# Recognition of a DUF6894 protein by a nanobody

The starting design is a nanobody modelled against two neighbouring surfaces of its target, a DUF6894 domain-containing protein from Alphaproteobacteria. All structures and outcomes here are computed predictions, not measurements.

Target: MPRYYFDIKDGQDFPDAEGSEWPDLNAARVEAVRYAAEVLKEMPERFWHCEAWLMSVFDQHRQPLFTLKFVAETAPLPKAA

Starting binder: EVQLVESGGGVVQPGGSLRLSCAASGFTYVALRMYWYRQAAGIERELIASIRISGSKNYADSVKGRFTISRDNSENTMYLQMNSLRAEDTGLYYCVKQGLDLDPDDDLVEPDHWGQGTLVTVSS

Predicted structure:
């Protein structure tokens, strides 16, 4: 099975040196969502330490495939007039 | 302080089964990966299994199909189910938590953390 690498950037870099095997790109996309969700669930405060929380996914040759980006946008303050 | 306590080791006959457990405490975060290593007498430590926080798993060829790694993130525990045990599986089994490399511009680095090990002996 092809090997995919799932790097995290949350203000710091967590490169995936080991990777994991998935049957195809669709399976890797599902894992990326599952992995990101579990990290955010277990460490929600780290999400607020950076402007954007990123997971970048690479193929077995370390070529980029896609990136998941999680952001919070602050609502504008009410108009004073 | 980070603490890893392995349990479940023992003496078993060839073809038998054991289940190892690792209780982890003192962490400020749930580890992105956890590992089982083993060491036979006079041999280098061998990485035999790893598991990501998402539950995805890797195995050494020597144990693939016989061992199953698992973890419970909410209980901060990891397990190794060992089936079809062989004499060459004898050794000291270590639980390992992946360290953090928080900031390359900061001298704050958390190394990998190791337990003291639990002994598995497979003998007839």
């Amino acid at each position: 099975m092809p090997r995919y690498y799932f790097d995290i950037k949350d203000g710091q870099d967590f490169p995936d040196a080991e990777g994991s095997e998935w049957p195809d790109l669709n399976a890797a996309r599902v894992e990326a969502v599952r992995y990101a969700a579990e990290v955010l669930k277990e460490m929600p405060e780290r999400f607020w330490h950076c402007e954007a929380w990123l997971m970048s996914v690479f193929d077995q040759h370390r070529q980029p495939l896609f990136t998941l980006k999680f952001v919070a946008e602050t609502a504008p303050l009410p108009k004073a007039a | 302080e980070v603490q890893l306590v392995e349990s479940g080791g023992g003496v078993v006959q060839p073809g038998g089964s054991l289940r190892l457990s690792c209780a982890a405490s003192g962490f400020t975060y749930v580890a992105l990966r956890m590992y089982w290593y083993r060491q036979a007498a006079g041999i280098e430590r061998e990485l035999i299994a790893s598991i990501r926080i998402s539950g995805s798993k890797n195995y050494a060829d020597s144990v693939k199909g016989r061992f199953t790694i698992s973890r419970d993130n909410s209980e901060n525990t990891m397990y190794l189910q060992m089936n079809s045990l062989r004499a060459e599986d004898t050794g000291l089994y270590y639980c390992v938590k992946q360290g953090l490399d928080l900031d390359p511009d900061d001298d704050l680095v958390e190394p990998d953390h190791w337990g003291q090990g639990t002994l598995v002996t497979v003998s007839s």

Residues are numbered sequentially along each chain, not by an antibody scheme. On the acidic side of the site, the binder's Arg33 (CDR1) and Arg52 (CDR2) between them form salt bridges to target Asp16, Glu18 and Glu31. On the more hydrophobic side, binder Tyr29, Leu32, Ile53 and Leu100 cover target Phe14, Tyr35, Val39 and Met43. Each variant is compared with the parent sequence, the best design up to that point.

## Asp107 to Val

Changing Asp107 to Val in CDR3 leaves predicted affinity about the same. Neither side chain makes lasting contact with the target, and the mutation is not kept.

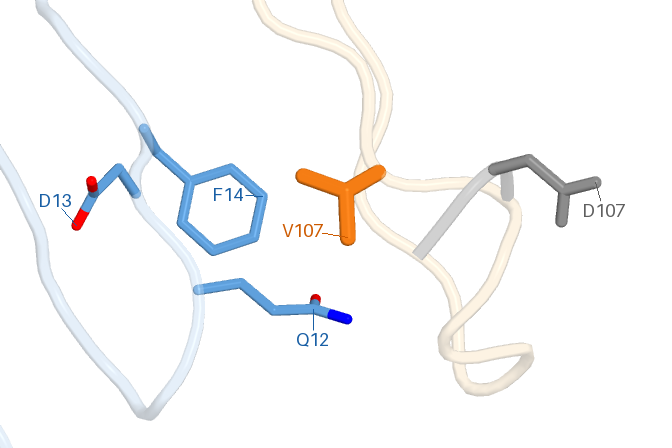
Asp107 to Val near target Gln12, Asp13 and Phe14, with the old binder superposed on the new pose, the old side chain gray, the new one orange and target residues blue. Dashes in these pictures mark polar contacts in a single prediction; the discussion ignores those that don't recur across predictions.

## Asp101 to Pro

Asp101 to Pro, also in CDR3, gives a better predicted binder. The aspartate only grazes target Gln12, Asp13 and Phe14, whereas proline rests against Gln12 and Phe14. Its nonpolar ring probably suits the aromatic neighbour better than a carboxylate does. This variant becomes the parent sequence.

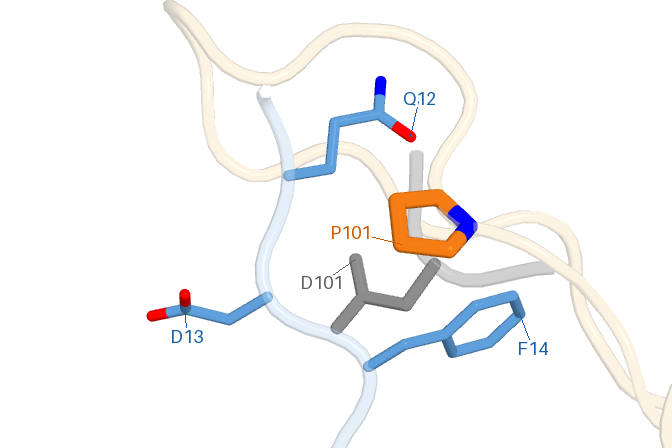
Asp101 to Pro beside target Gln12, Asp13 and Phe14.

## Arg33 to Leu

With Arg33 to Leu in CDR1, predicted affinity falls sharply. Arginine forms salt bridges with target Asp16 and Glu18 and a hydrogen bond to the Gly19 backbone. Leucine holds no contact and likely leaves this acidic loop short of a polar partner. Arg33 stays.

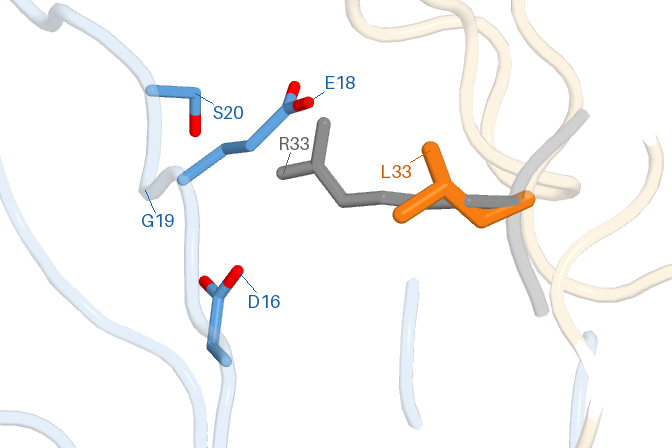
Arg33 to Leu with target Asp16, Glu18, Gly19 and Ser20.

## Gln98 to His

Computed binding holds level with Gln98 to His. Neither residue steadily engages the target from this CDR3 position, and the parent sequence stands.

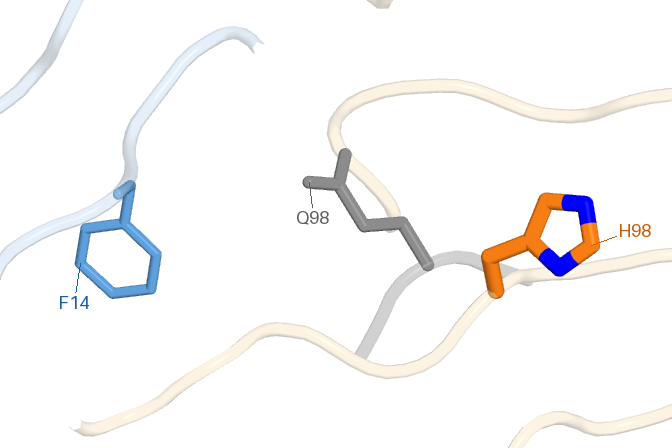
Gln98 to His near target Phe14.

## Leu100 to Met

Predicted affinity rises with Leu100 to Met in CDR3. Leucine lies against target Phe14 alone, while methionine also reaches Ile8, Val39, Met43 and Arg46. The longer, unbranched chain appears to fit further into this largely hydrophobic patch. Met100 is carried forward.

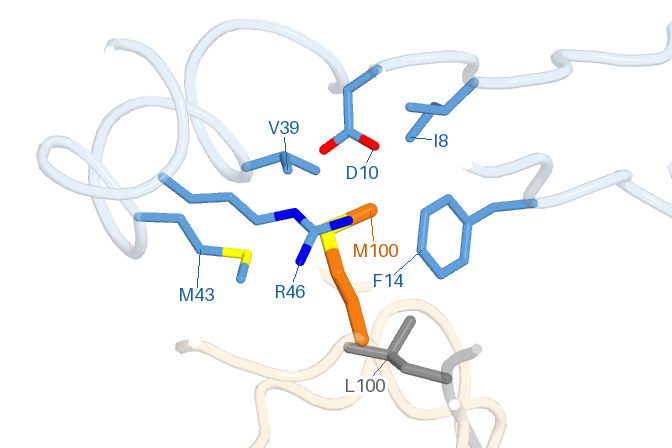
Leu100 to Met among target Ile8, Asp10, Phe14, Val39, Met43 and Arg46.

## Arg52 to Asn

Arg52 to Asn in CDR2 makes a much poorer predicted binder. Arginine lies against target Phe6 and Tyr35, pairs with Asp16 and Glu31, and hydrogen-bonds to Ser20. Asparagine merely brushes target Glu31 and Tyr35. Although polar, it seems too short to fill the site, and it is discarded.

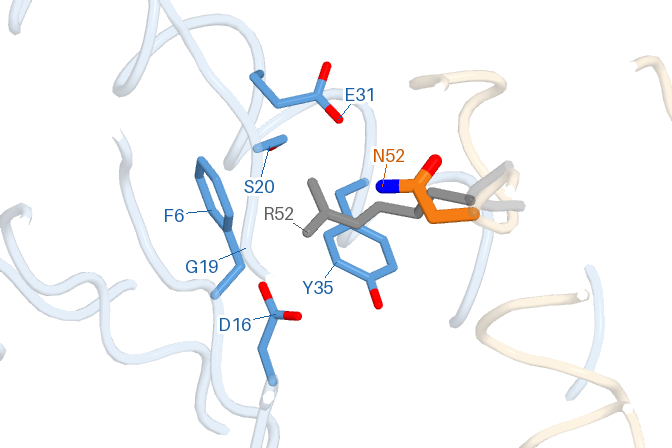
Arg52 to Asn with target Phe6, Asp16, Gly19, Ser20, Glu31 and Tyr35.

## Ile53 to Arg, Ser54 to Leu, Asn58 to Tyr and Gln98 to Tyr

When these mutations, three in CDR2 and one in CDR3, are combined, computed binding goes down steeply. In the parent sequence, Ile53 meets target Tyr35 and Glu38, while the other three residues supply hydrogen bonds to target Glu31, Glu18 and the loop backbone. The variant cannot be placed reliably on the target, so no single mutation can be blamed. None is kept.

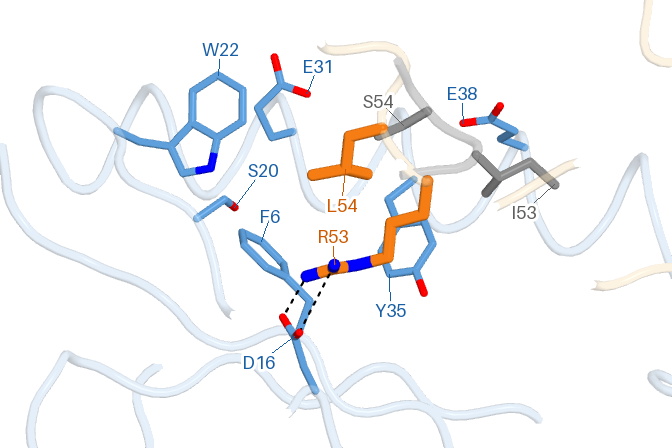
Ile53 to Arg and Ser54 to Leu with target Phe6, Asp16, Ser20, Trp22, Glu31, Tyr35 and Glu38.

## Arg52 to Ser

Predicted affinity falls a long way with Arg52 to Ser. Arginine's salt bridges, hydrogen bond and aromatic contacts give way to a glancing touch on target Glu31. As with asparagine, lack of reach is the likely cause, and Arg52 remains.

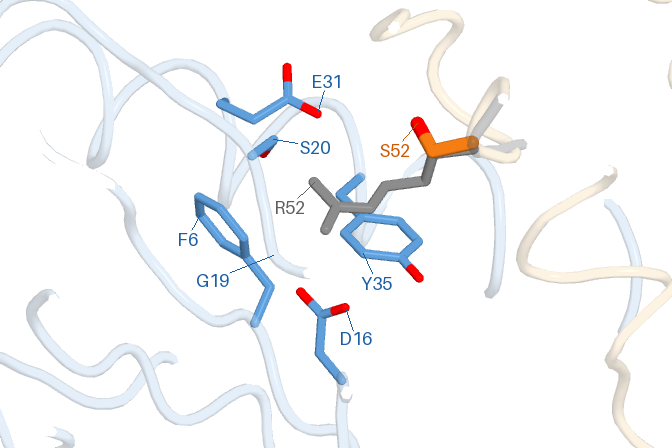
Arg52 to Ser with target Phe6, Asp16, Gly19, Ser20, Glu31 and Tyr35.

## Val30 to Leu, Arg33 to Gln, Met34 to Glu and Gln98 to Leu

This variant, with three mutations in CDR1 and one in CDR3, is a better predicted binder. Gln33 replaces arginine's salt bridges with hydrogen bonds to target Asp16 and Tyr35. Target Glu18 loses its hydrogen bonds to binder Ser50 and Asn58, but gains one to framework Tyr37 and rests against the binder's own Tyr35.

Leu30 covers target Glu42 and Met43 just as valine does, and position 34 stays out of contact. Leu98 gives up a hydrogen bond to the target's Pro15 backbone and only skims that loop. The gain cannot be assigned to one mutation, but comparison with Leu33 suggests that position 33 needs hydrogen bonding more than charge. All four are carried forward.

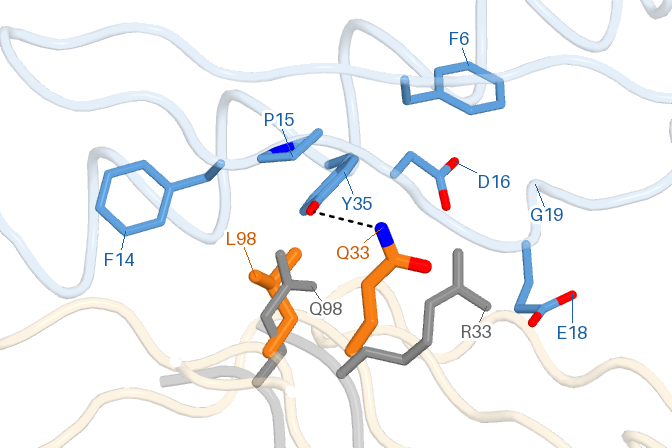
Arg33 to Gln and Gln98 to Leu with target Phe6, Phe14, Pro15, Asp16, Glu18, Gly19 and Tyr35.

## Asp103 to Ser

Asp103 to Ser in CDR3 has little effect on predicted affinity. Both residues make only marginal contact with target Arg46, so no established salt bridge is at stake. The parent sequence is unchanged.

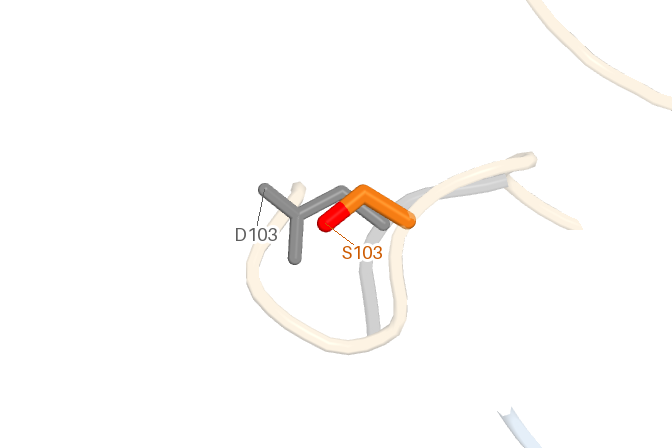
Asp103 to Ser, with no target residue near enough to be drawn.

## Tyr35 to Arg, Arg52 to Tyr, Ser54 to Val and Gly99 to Gln

Computed binding stays about level with these mutations, which span all three CDRs. Tyr52 forms no salt bridges, but it keeps contact with target Phe6 and Tyr35 and hydrogen-bonds to Asp16 and Ser20. Val54 loses serine's hydrogen bond to target Glu31 and adds contact with Glu38. Binder position 35 still lies against target Glu18, and position 99 still hardly reaches target Phe14.

A large, hydrogen-bonding residue can apparently stand in for Arg52, although the other mutations may be compensating. The set is not adopted.

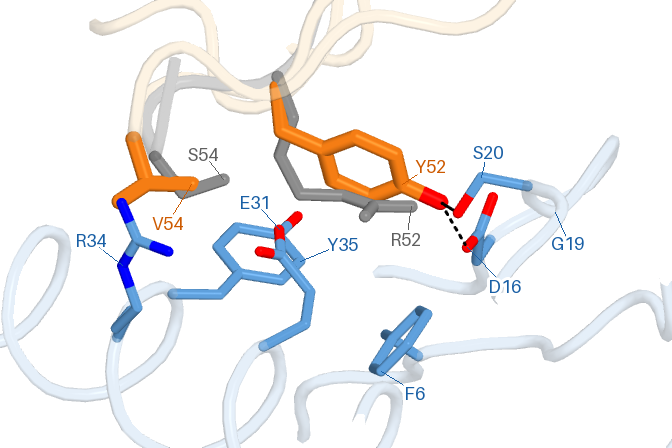
Arg52 to Tyr and Ser54 to Val with target Phe6, Asp16, Gly19, Ser20, Glu31, Arg34 and Tyr35.

## Asp107 to Val and Asp112 to Tyr

With Asp107 to Val and Asp112 to Tyr in CDR3, computed binding goes up. Asp112 has no stable partner on the target, whereas tyrosine lies against target Pro15 and Ala17 and hydrogen-bonds to their backbone. Nearby, binder Pro111 gains contact with target Phe14, and the backbone of binder Asp106 bonds to target Gln12.

Position 107 remains peripheral, and its mutation alone is neutral in the starting design, so Tyr112 is the likelier source of the gain. Both enter the parent sequence.

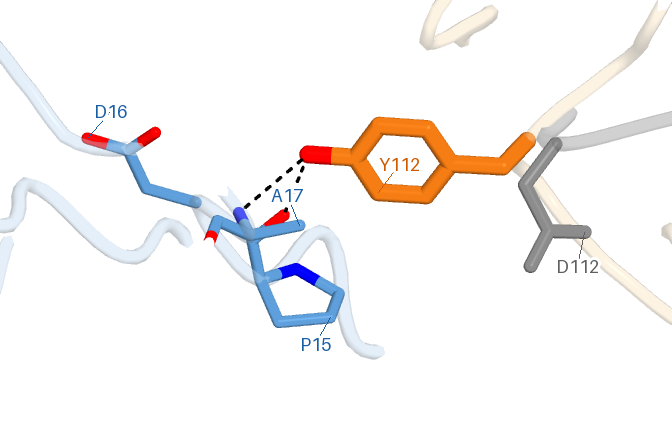
Asp112 to Tyr beside target Pro15, Asp16 and Ala17.

## Ser56 to Ala

Ser56 to Ala in CDR2 yields a comparable predicted binder. Alanine keeps the contact with target Trp22 but loses the hydrogen bond to Glu31, which suggests that this bond adds little. Serine is retained.

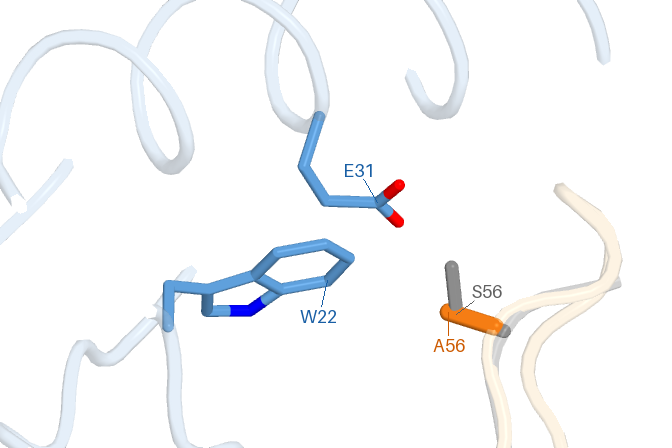
Ser56 to Ala with target Trp22 and Glu31.

## Thr28 to Ala and Leu102 to Tyr

Predicted affinity scarcely moves with Thr28 to Ala in CDR1 and Leu102 to Tyr in CDR3. Position 28 is outside the interface, and either residue at 102 leans on target Met43, so the larger ring finds no new partner. Neither mutation is kept.

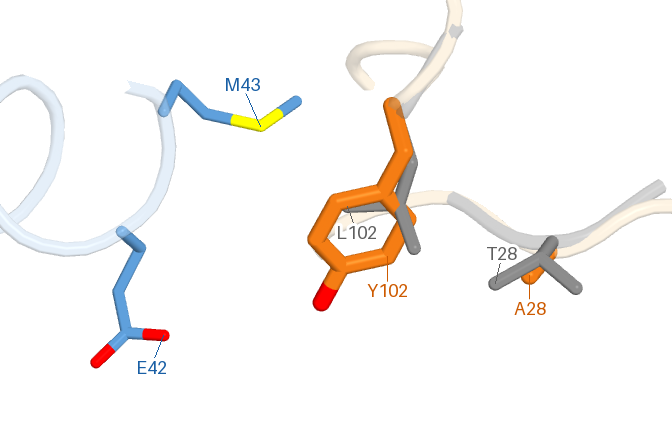
Leu102 to Tyr and Thr28 to Ala with target Glu42 and Met43.

## Leu30 to Lys and Asn58 to Ser

Pairing Leu30 to Lys in CDR1 with Asn58 to Ser in CDR2 leaves computed binding much as it is. Lysine forms a salt bridge with target Glu42 and still touches Met43. Serine loses asparagine's contact with target Ser20 and its hydrogen bond to the Glu21 backbone. The effects may cancel, or both may be small. The parent sequence stands.

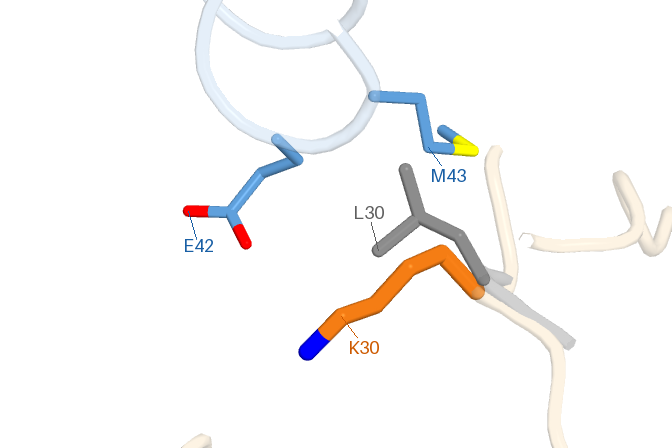
Leu30 to Lys beside target Glu42 and Met43.

## Leu98 to Glu and Pro101 to Asp

Leu98 to Glu with Pro101 to Asp produces a far poorer predicted binder. In the current parent sequence, both CDR3 residues rest on target Phe14, and the Pro101 backbone hydrogen-bonds to target Arg46. The acidic replacements lose these contacts, and binder Pro111 also leaves the ring. Carboxylates are costly to strip of water and probably make poor neighbours for this hydrophobic patch. The pair is rejected.

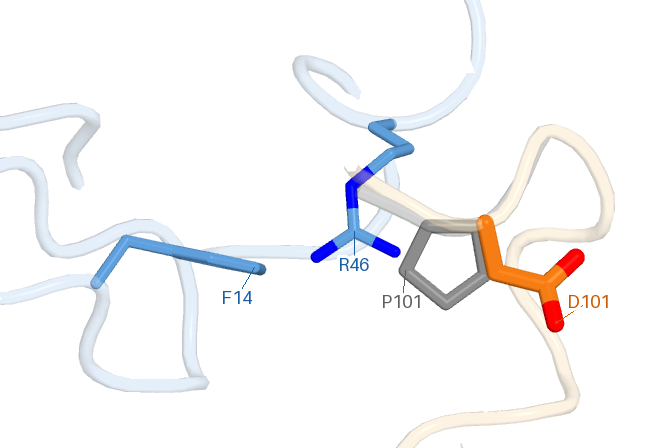
Pro101 to Asp with target Phe14 and Arg46.

## Ser56 to Gly and Tyr112 to Asp

Computed binding goes down markedly with Ser56 to Gly and Tyr112 to Asp. Glycine retains only a trace of serine's contact with target Trp22 and Glu31, and aspartate gives up tyrosine's hold on target Pro15 and Ala17. Since alanine is tolerated at 56, the loss of Tyr112 is the likelier cause, though glycine could also loosen CDR2. Neither is carried forward.

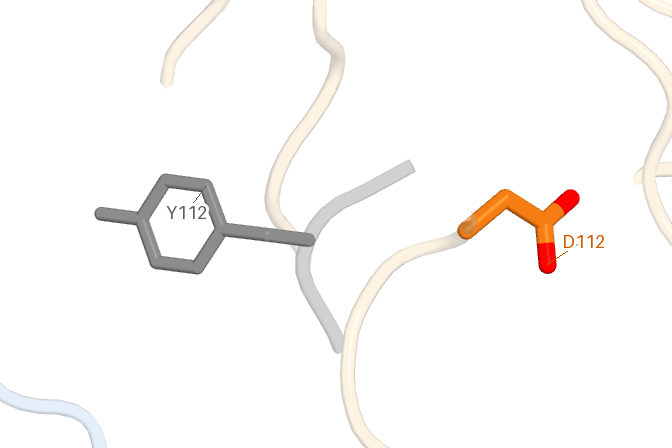
Tyr112 to Asp, with the old binder superposed on the new pose and no target residue near enough to be drawn.

## Met100 to Arg and Pro101 to Ser

With Met100 to Arg and Pro101 to Ser in CDR3, predicted affinity falls heavily. Arginine gains a salt bridge to target Asp10 and a hydrogen bond to Gln12, but loses Val39 and brings its positive charge close to target Arg46. Serine keeps the backbone bond to Arg46 but lacks proline's contact with target Phe14. Repulsion and lost nonpolar contact plausibly outweigh the new bonds, though the two mutations cannot be separated. Both are discarded.

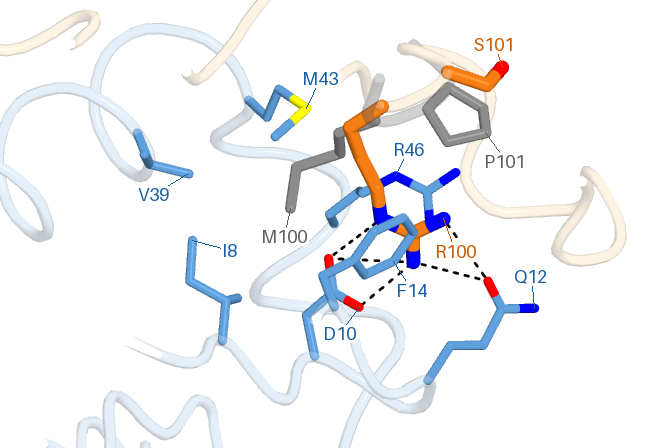
Met100 to Arg and Pro101 to Ser among target Ile8, Asp10, Gln12, Phe14, Val39, Met43 and Arg46.

## The final design

The best design is a far better predicted binder than the start, and its interface is modelled with confidence. It carries Val30 to Leu, Arg33 to Gln, Met34 to Glu, Gln98 to Leu, Leu100 to Met, Asp101 to Pro, Asp107 to Val and Asp112 to Tyr.

Final binder: EVQLVESGGGVVQPGGSLRLSCAASGFTYLALQEYWYRQAAGIERELIASIRISGSKNYADSVKGRFTISRDNSENTMYLQMNSLRAEDTGLYYCVKLGMPLDPDDVLVEPYHWGQGTLVTVSS

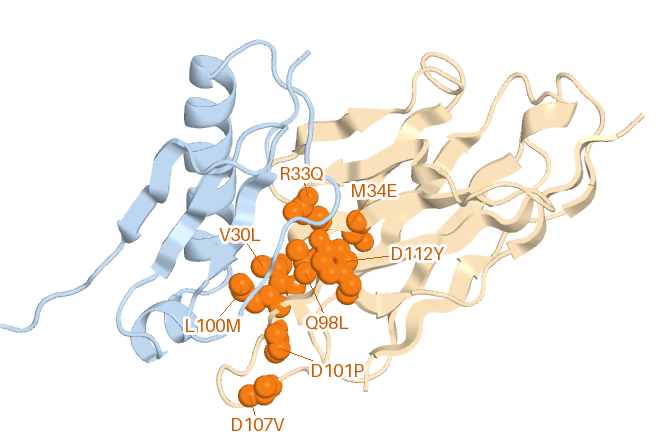
The final complex, with the target pale blue, the binder pale orange and side chains that differ from the start as orange spheres.

## What this target wants from a binder

Around target Phe14, Val39 and Met43, the predictions favor nonpolar side chains: a flexible methionine at binder position 100 and proline at 101, with leucines at 32 and 98 alongside. They also favor tyrosine at 112, where it can both cover and hydrogen-bond to target Pro15 and Ala17.

On the acidic surface around target Asp16, Glu18 and Glu31, they favor hydrogen-bond donors with enough reach, and positive charge appears optional. Binder position 33 accepts arginine or glutamine, and position 52 arginine or tyrosine, although each neutral alternative is seen only with other mutations. The substitutions tried at binder positions 28, 102, 103 and 107 seem to matter little.

The predictions disfavor leucine at 33 and short side chains at 52. On the evidence of paired mutations, they also argue against aspartate at 112 and against charged residues at 98, 100 and 101, even where a new salt bridge forms.